Interviewer: A tyrosine on a target helix faces a phenylalanine, a histidine and a glutamate of our 79-residue minibinder. The target is a DUF3168 domain-containing protein from Halomonas.

Target sequence: MIQVDIYQAIEELAEGRVFALVAPQGTAVPYLVHSLPSRNSDDTIAGMGATRASVQLDAYAHSQLEADQLLEAAIDALDTLDPGELTQLQDYETDTALYRATAELTIWH

Starting binder: SPRELTEEERERFLRILRELLEALERAVAEGDAEEIRKLYAFFDHEVASNAAQFGGDEELAELYRKVKERFEEALEALQ

Co-folded model of the target and the binder:
Amino acid sequence: MIQVDIYQAIEELAEGRVFALVAPQGTAVPYLVHSLPSRNSDDTIAGMGATRASVQLDAYAHSQLEADQLLEAAIDALDTLDPGELTQLQDYETDTALYRATAELTIWH
Amino acid sequence: SPRELTEEERERFLRILRELLEALERAVAEGDAEEIRKLYAFFDHEVASNAAQFGGDEELAELYRKVKERFEEALEALQ
């Protein structure tokens, strides 16, 4: 299960504030959220029986610098999963009043 | 007070719980204690942390209880 492999790789980041899909209400910053916005289970291209997962990482902080640094640490930690197709974005979420750094990457598992 | 999950969030949690159950049953069948503990660490920290929000959906709450019970059984069997 790819979400478990992701968690195992990044679980110590942000002092353990790492969550699937949504962070619990009242979570202190900085924190990380990971999700699978798309998954292609039909795909057998790169390896026999391999499944392609698109993985999204979101780092939230009181500053863009902190969010970016946390995101880069998470991307580096995921090197053990041999990710590809990395795309990164920065944003400010008015609903949460936090800076966000986002990465999307592909993992075969 | 917990907020209600969106329909998308609810569907994604259902998917996670179904995948967790399948992965747990495979790990139990293989006798893979390390995998059972890794699955539980993810479940307990990443999924159960939002469990207060599951009570508004009967299907989600029921699946959560089923997965939780299966983990408790599997972990007890490892002792």

How do they meet?

Designer: Every structure here is a model of the complex, and every binding outcome is a prediction rather than a measurement. The binder's first helix lies against target M1, L21 and V22. Its second covers that tyrosine, Y7, and the target strand from V18 to A20.

Interviewer: We begin with K38->R and E46->N, on the binder's second helix. K38 touches target Q8, while E46 lies against target Y7 and hydrogen-bonds to H34 and the backbone of F19 and A20.

Designer: This variant is a better predicted binder and becomes the working design. R38 gains a salt bridge to target D5, a hydrogen bond to Q8 and contact with V4. N46 keeps the bonds to A20 and H34, perhaps with less cost for burying its neutral side chain. Either swap could be responsible.

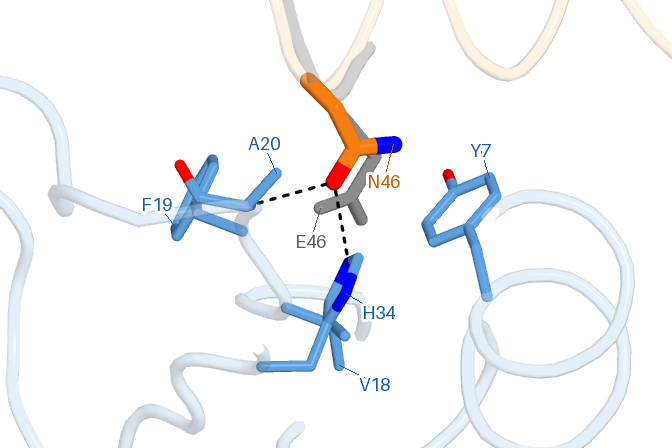
E46->N beside target Y7, F19, A20 and H34, with the old side chain gray, the new one orange and target residues blue. Only one of the repeated predictions is pictured each time, with dashes for its possible hydrogen bonds; the discussion ignores those that don't recur across predictions.

Interviewer: What about R12->Q, on the first helix? The arginine rests against target L21 and P37.

Designer: Predicted binding is unchanged, so R12 stays. Glutamine keeps L21 and loses P37, while binder R15 gains a hydrogen bond to the target's L36 backbone, possibly offsetting the loss.

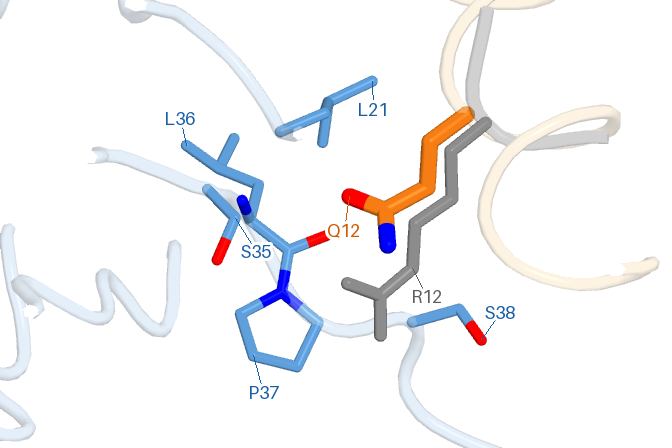
R12->Q beside target L21, L36 and P37.

Interviewer: F42->Y adds a hydroxyl to a second-helix ring that sits among target Q3, V4, Y7 and H34.

Designer: The swap is predicted to be tolerated, but isn't kept. Contact with H34 goes, as does binder N46's with target F19. The ring still covers Q3, V4 and Y7, which may be its main job.

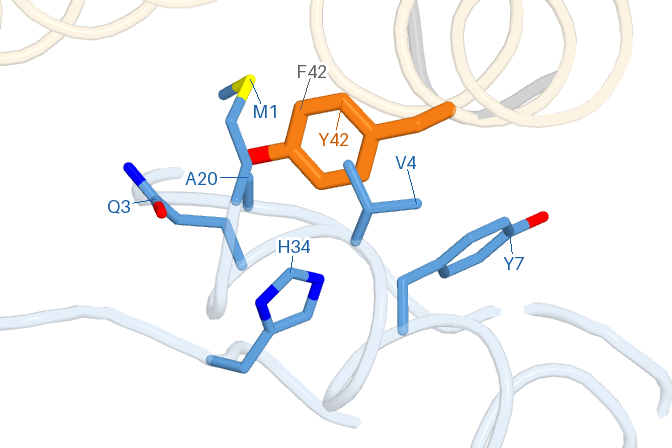
F42->Y among target Q3, V4, Y7 and H34.

Interviewer: And next door, A41->K? The alanine only grazes target Y7.

Designer: That is expected to enhance affinity, and K41 joins the working design. The long, positive side chain reaches target E11 to form a salt bridge, the likely source of the gain. Binder L39 also settles against target V4.

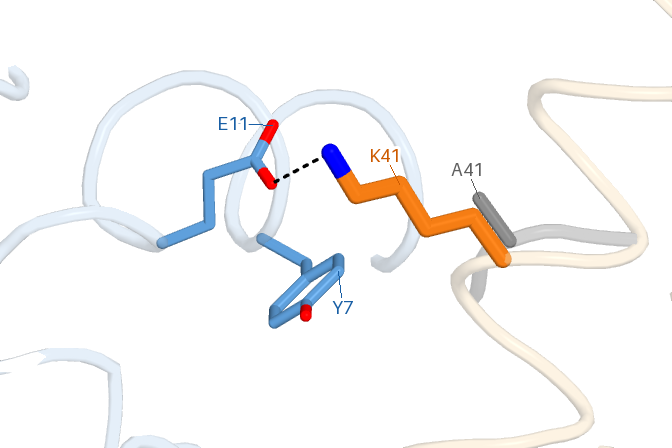
A41->K with target Y7 and E11.

Interviewer: N46->Y replaces the asparagine that touches target Y7 and F19 and hydrogen-bonds to H34 and the A20 backbone. What happens?

Designer: Predicted binding is greatly reduced, and N46 stays. Tyrosine packs broadly and still bonds to H34, but the A20 bond disappears and binder H45 loses contact with target F19. The ring is probably too bulky for a spot where a short amide can pair with the strand.

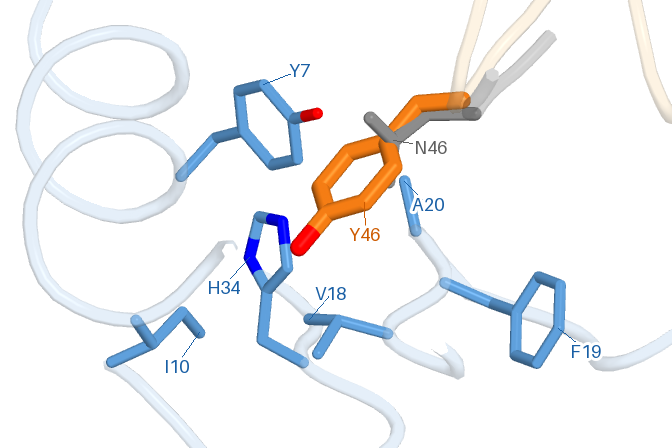
N46->Y among target Y7, V18, F19, A20 and H34.

Interviewer: Take I16->M with G55->E. On the first helix, I16 touches target L21; G55 is in a loop with no lasting target contact.

Designer: Expected affinity holds about level, and neither is kept. Methionine extends to target Q3 and A20, and binder F13 picks up target V22, while E55 stays out of contact. Extra contacts need not bring a predicted gain.

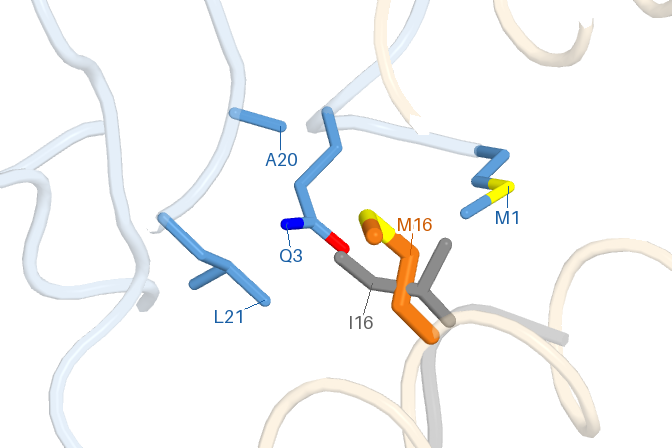
I16->M near target Q3, A20 and L21.

Interviewer: How about R38->Y with F42->L? R38 engages target V4, D5 and Q8, and F42 covers the neighboring patch around Y7.

Designer: The pair is predicted to be severely damaging and is dropped. The modeled placement is too uncertain to describe new contacts. Losing the D5 salt bridge could contribute, but this variant can't separate the swaps.

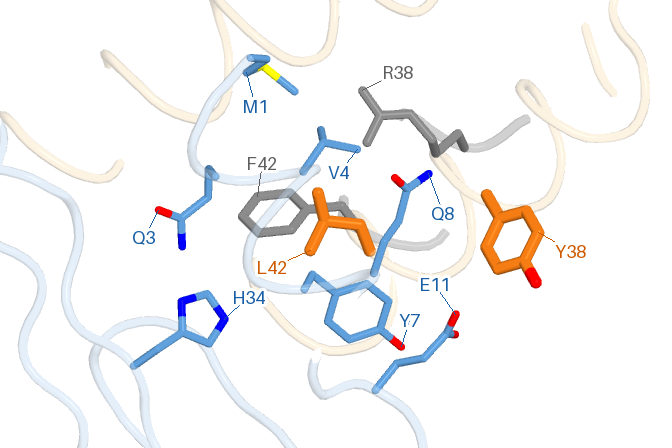
R38->Y and F42->L with target V4, Y7, Q8 and H34.

Interviewer: R12->Q comes up again, now with K41 present. The arginine still touches target L21 and P37.

Designer: There is no appreciable change in predicted binding, so the working design stands. This time glutamine keeps both contacts, and both it and binder R15 hydrogen-bond to the target's L36 backbone. Those bonds may simply replace ones made with water.

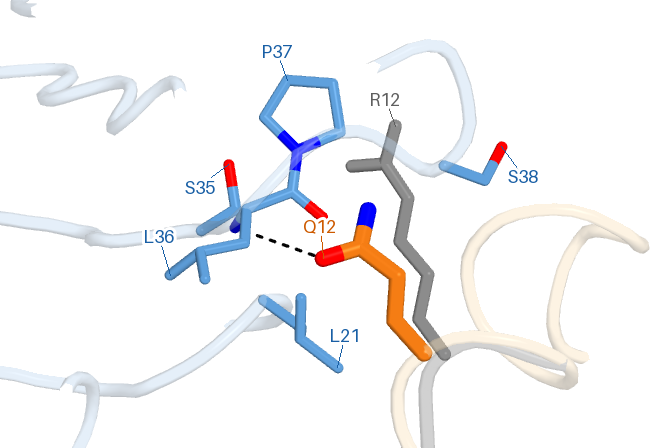
R12->Q alongside target L21 and the stretch from S35 to S38.

Interviewer: Now K41->A, S49->Q and N50->T, all on the second helix. K41 pairs with target E11, S49 brushes target F19 and P24, and N50 hydrogen-bonds to the target's V22 backbone.

Designer: This is a much poorer predicted binder, and it is set aside. Q49 meets target F19 and T50 meets A23 and P24, but the salt bridge and backbone bond are gone. Since K41 helped alone, its removal probably explains part of the drop; the others' shares are unknown.

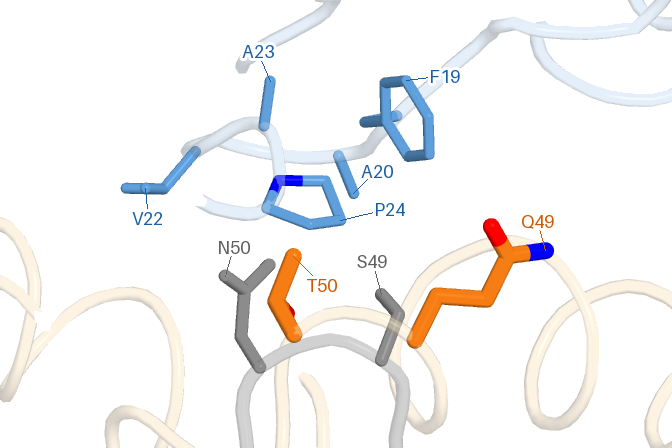
S49->Q and N50->T near target F19, V22, A23 and P24.

Interviewer: What of F13->E with L20->A? On the first helix, F13 leans on target L21, and L20 on target M1.

Designer: Together they are predicted to impair binding sharply, so both are discarded. A20 in the binder still reaches M1, but E13 hardly meets L21, and binder L39 and H45 lose their packing with target V4 and F19. A charged group is plausibly a poor cover for leucine, though the smaller residue at 20 may matter too.

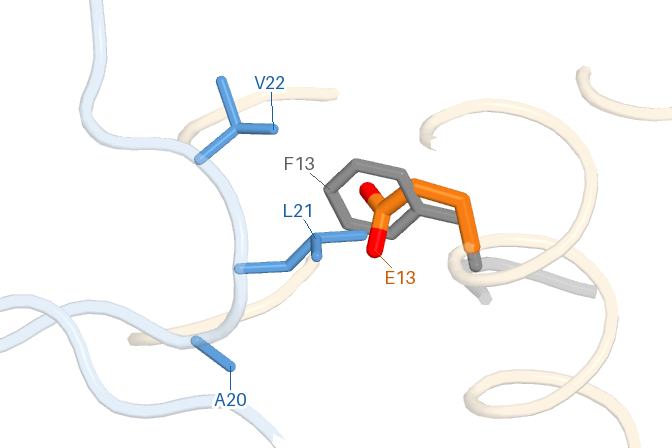
F13->E beside target A20, L21 and V22.

Interviewer: And F42->L alone, replacing the ring against target Q3, V4, Y7 and H34?

Designer: Leucine is predicted to be tolerated, though F42 stays. It trades target H34 for M1 and keeps the rest, so an aromatic ring seems optional. That points to R38->Y, or the combination, as the trouble in the earlier pair.

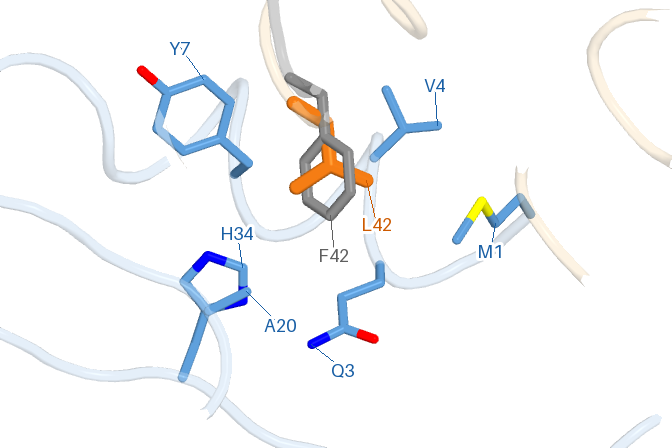
F42->L among target M1, Q3, V4, Y7 and H34.

Interviewer: Consider F13->S, F42->Y and N46->V. F13 touches target L21, F42 covers the Y7 patch, and N46 bonds to target A20 and H34.

Designer: Predicted binding is heavily reduced, and none carries forward. Serine scarcely reaches L21, and valine packs in place but cannot make asparagine's hydrogen bonds. Binder H45 also loses its bond to the target's G16 backbone. Y42 was tolerated alone, so suspicion falls on the other two.

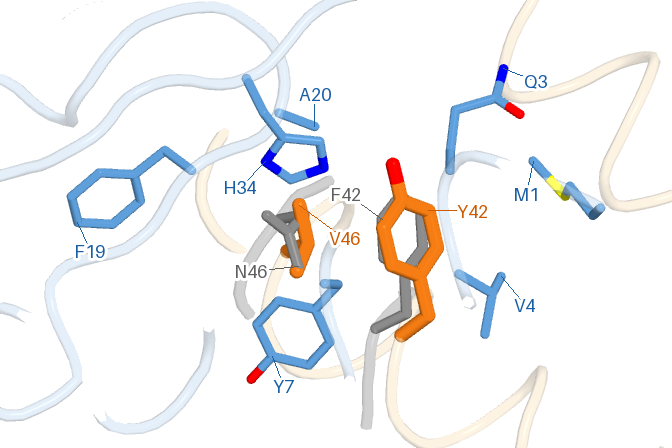
F42->Y and N46->V with target Y7, F19, A20 and H34.

Interviewer: Next are R12->Q, Q53->Y and A61->L. R12 touches target L21 and P37, Q53 on the second helix skims target V22, and A61 on the third has no regular partner on the target.

Designer: Predicted binding is improved, and all three enter the working design. Y53 lies against V22 and hydrogen-bonds to the target's A23 backbone. Q12 and binder R15 bond to the L36 backbone, while binder P2 and F13 gain target Q25 and V22. With Q12 neutral alone and L61 out of contact, Y53 is the likeliest contributor, although no variant isolates it.

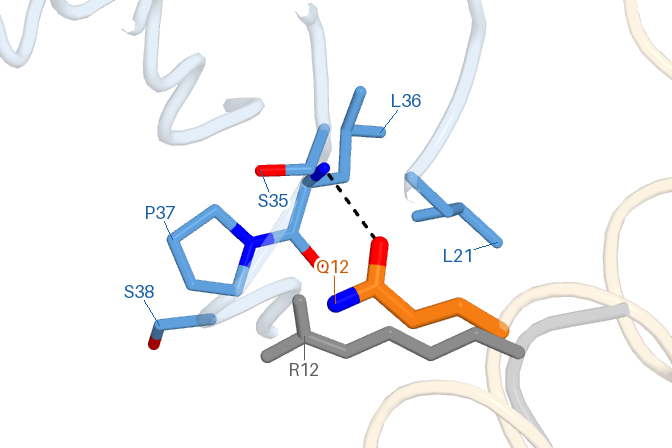
R12->Q near target L21, L36 and P37.

Interviewer: Then Q12->H, A48->G and Y53->K? Q12 and Y53 make the contacts you just described, and A48, on the second helix, has no stable one.

Designer: That variant is a poorer predicted binder and isn't adopted. H12 touches target L21 and P37 without the L36 bond. K53 keeps the A23 bond but gives up packing against V22. The lost packing may matter, and glycine may also loosen the helix.

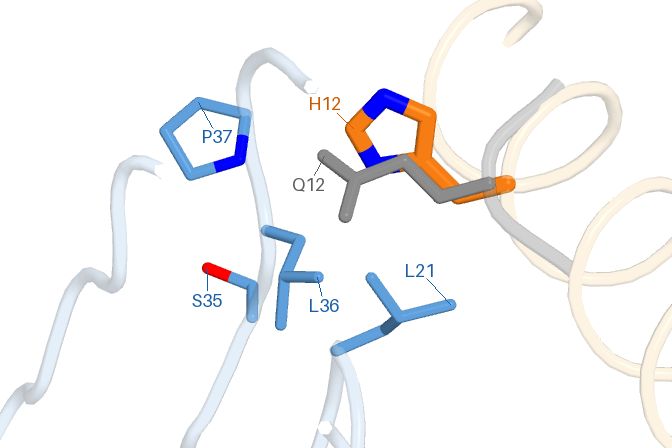
Q12->H beside target L21, L36 and P37.

Interviewer: S49->A removes a hydroxyl that sits just at the edge of target F19 and P24.

Designer: Predicted binding stays much the same, and S49 remains. Alanine only brushes P24, and binder S1 loses its backbone bond to target Q25. The hydroxyl appears to contribute little.

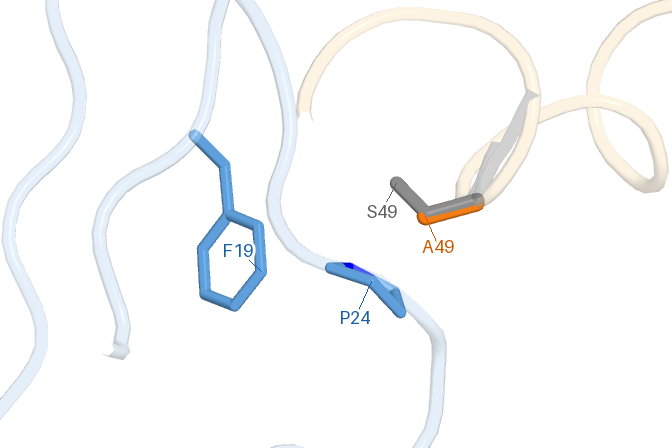
S49->A with target F19 and P24.

Interviewer: What about R3->L, E9->K and F13->Y? R3, in the opening loop, grazes target V22. On the first helix, E9 touches V22, and F13 touches both L21 and V22.

Designer: The set is predicted to be tolerated, without displacing the working design. L3 meets target Q25 and K9 spans L21 and V22, while Y13 holds only L21 and binder Y53 loses its A23 bond. Gains and losses may cancel, with a ring still covering L21.

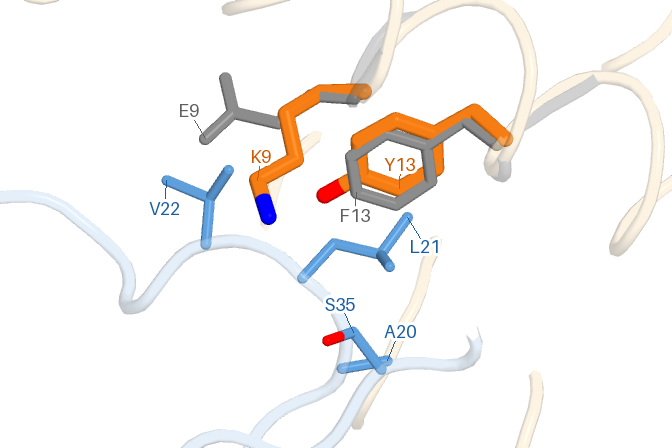
E9->K and F13->Y near target L21 and V22.

Interviewer: Take R15->Q, I16->R and Q79->N. R15 bonds to the target's L36 backbone but sits near the like charge of target R39. I16 touches target Q3 and L21, and Q79, at the binder's tail, has no persistent contact.

Designer: These are expected to reduce affinity greatly, and none is kept. Q15 removes the nearby positive charge but loses steady contact, and R16 keeps Q3 while leaving L21. Binder L39 and F42 also lose target V4 and H34, respectively. I suspect both the missing backbone bond and a charge placed in a hydrophobic spot.

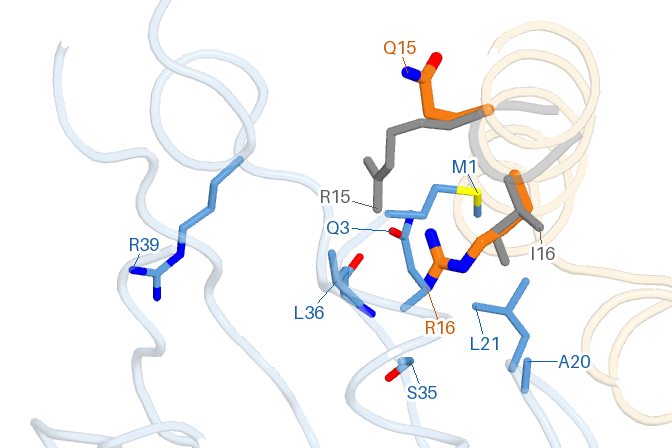
R15->Q and I16->R with target Q3, L21, L36 and R39.

Interviewer: And R38->S with F42->N? R38 engages target V4, D5 and Q8; F42 sits among target Q3, V4, Y7 and H34.

Designer: The swaps are predicted to impair binding, so the working design stands. Serine makes no steady contact, and asparagine bonds to Q3 and touches Y7 but leaves V4 and H34. Losing both the salt bridge and the hydrophobic cover is the probable cost.

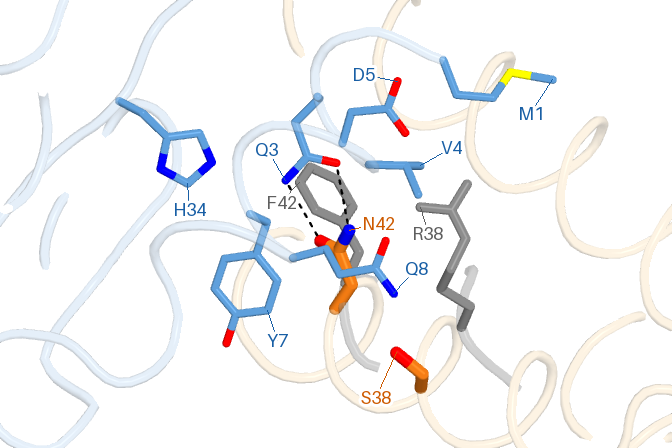
R38->S and F42->N near target Q3, V4, D5, Y7 and Q8.

Interviewer: Which design comes out best overall?

Designer: The one carrying R12->Q, K38->R, A41->K, E46->N, Q53->Y and A61->L. It is a far better predicted binder than the start, with a confidently modeled interface.

Final binder: SPRELTEEEREQFLRILRELLEALERAVAEGDAEEIRRLYKFFDHNVASNAAYFGGDEELLELYRKVKERFEEALEALQ

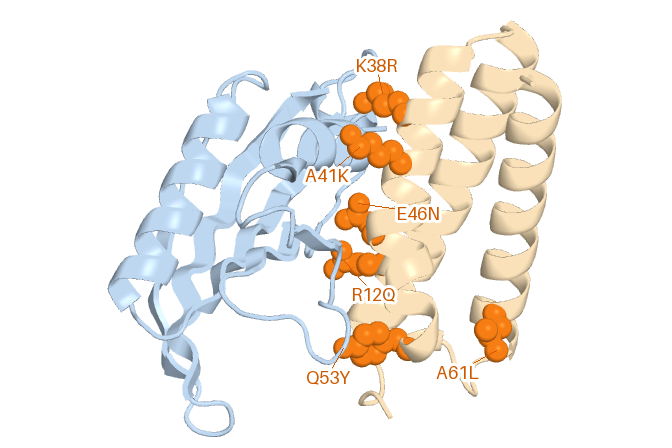
The final complex, with the target pale blue, the binder pale orange and side chains that differ from the start as orange spheres.

Interviewer: So what does this target want from a binder?

Designer: Along the target's helix, the predictions favor long positive side chains at binder positions 38 and 41, facing D5 and E11. Position 42 suits a sizable hydrophobic group against target V4 and Y7, whether phenylalanine, tyrosine or leucine.

Along the target's strand and loops, they favor hydrogen bonds to the backbone: binder H45 to G16 and V18, a compact N46 to A20, N50 to V22, and R15 to L36. Over target L21 and V22, they favor rings at binder positions 13 and 53 and a hydrophobic residue at 16. Much of this rests on combined swaps, and H45 was never varied.

The predictions argue most directly against a bulky ring at 46. Less directly, they warn against charged or small polar residues at 13, arginine at 16, and giving up either salt bridge to the target's helix.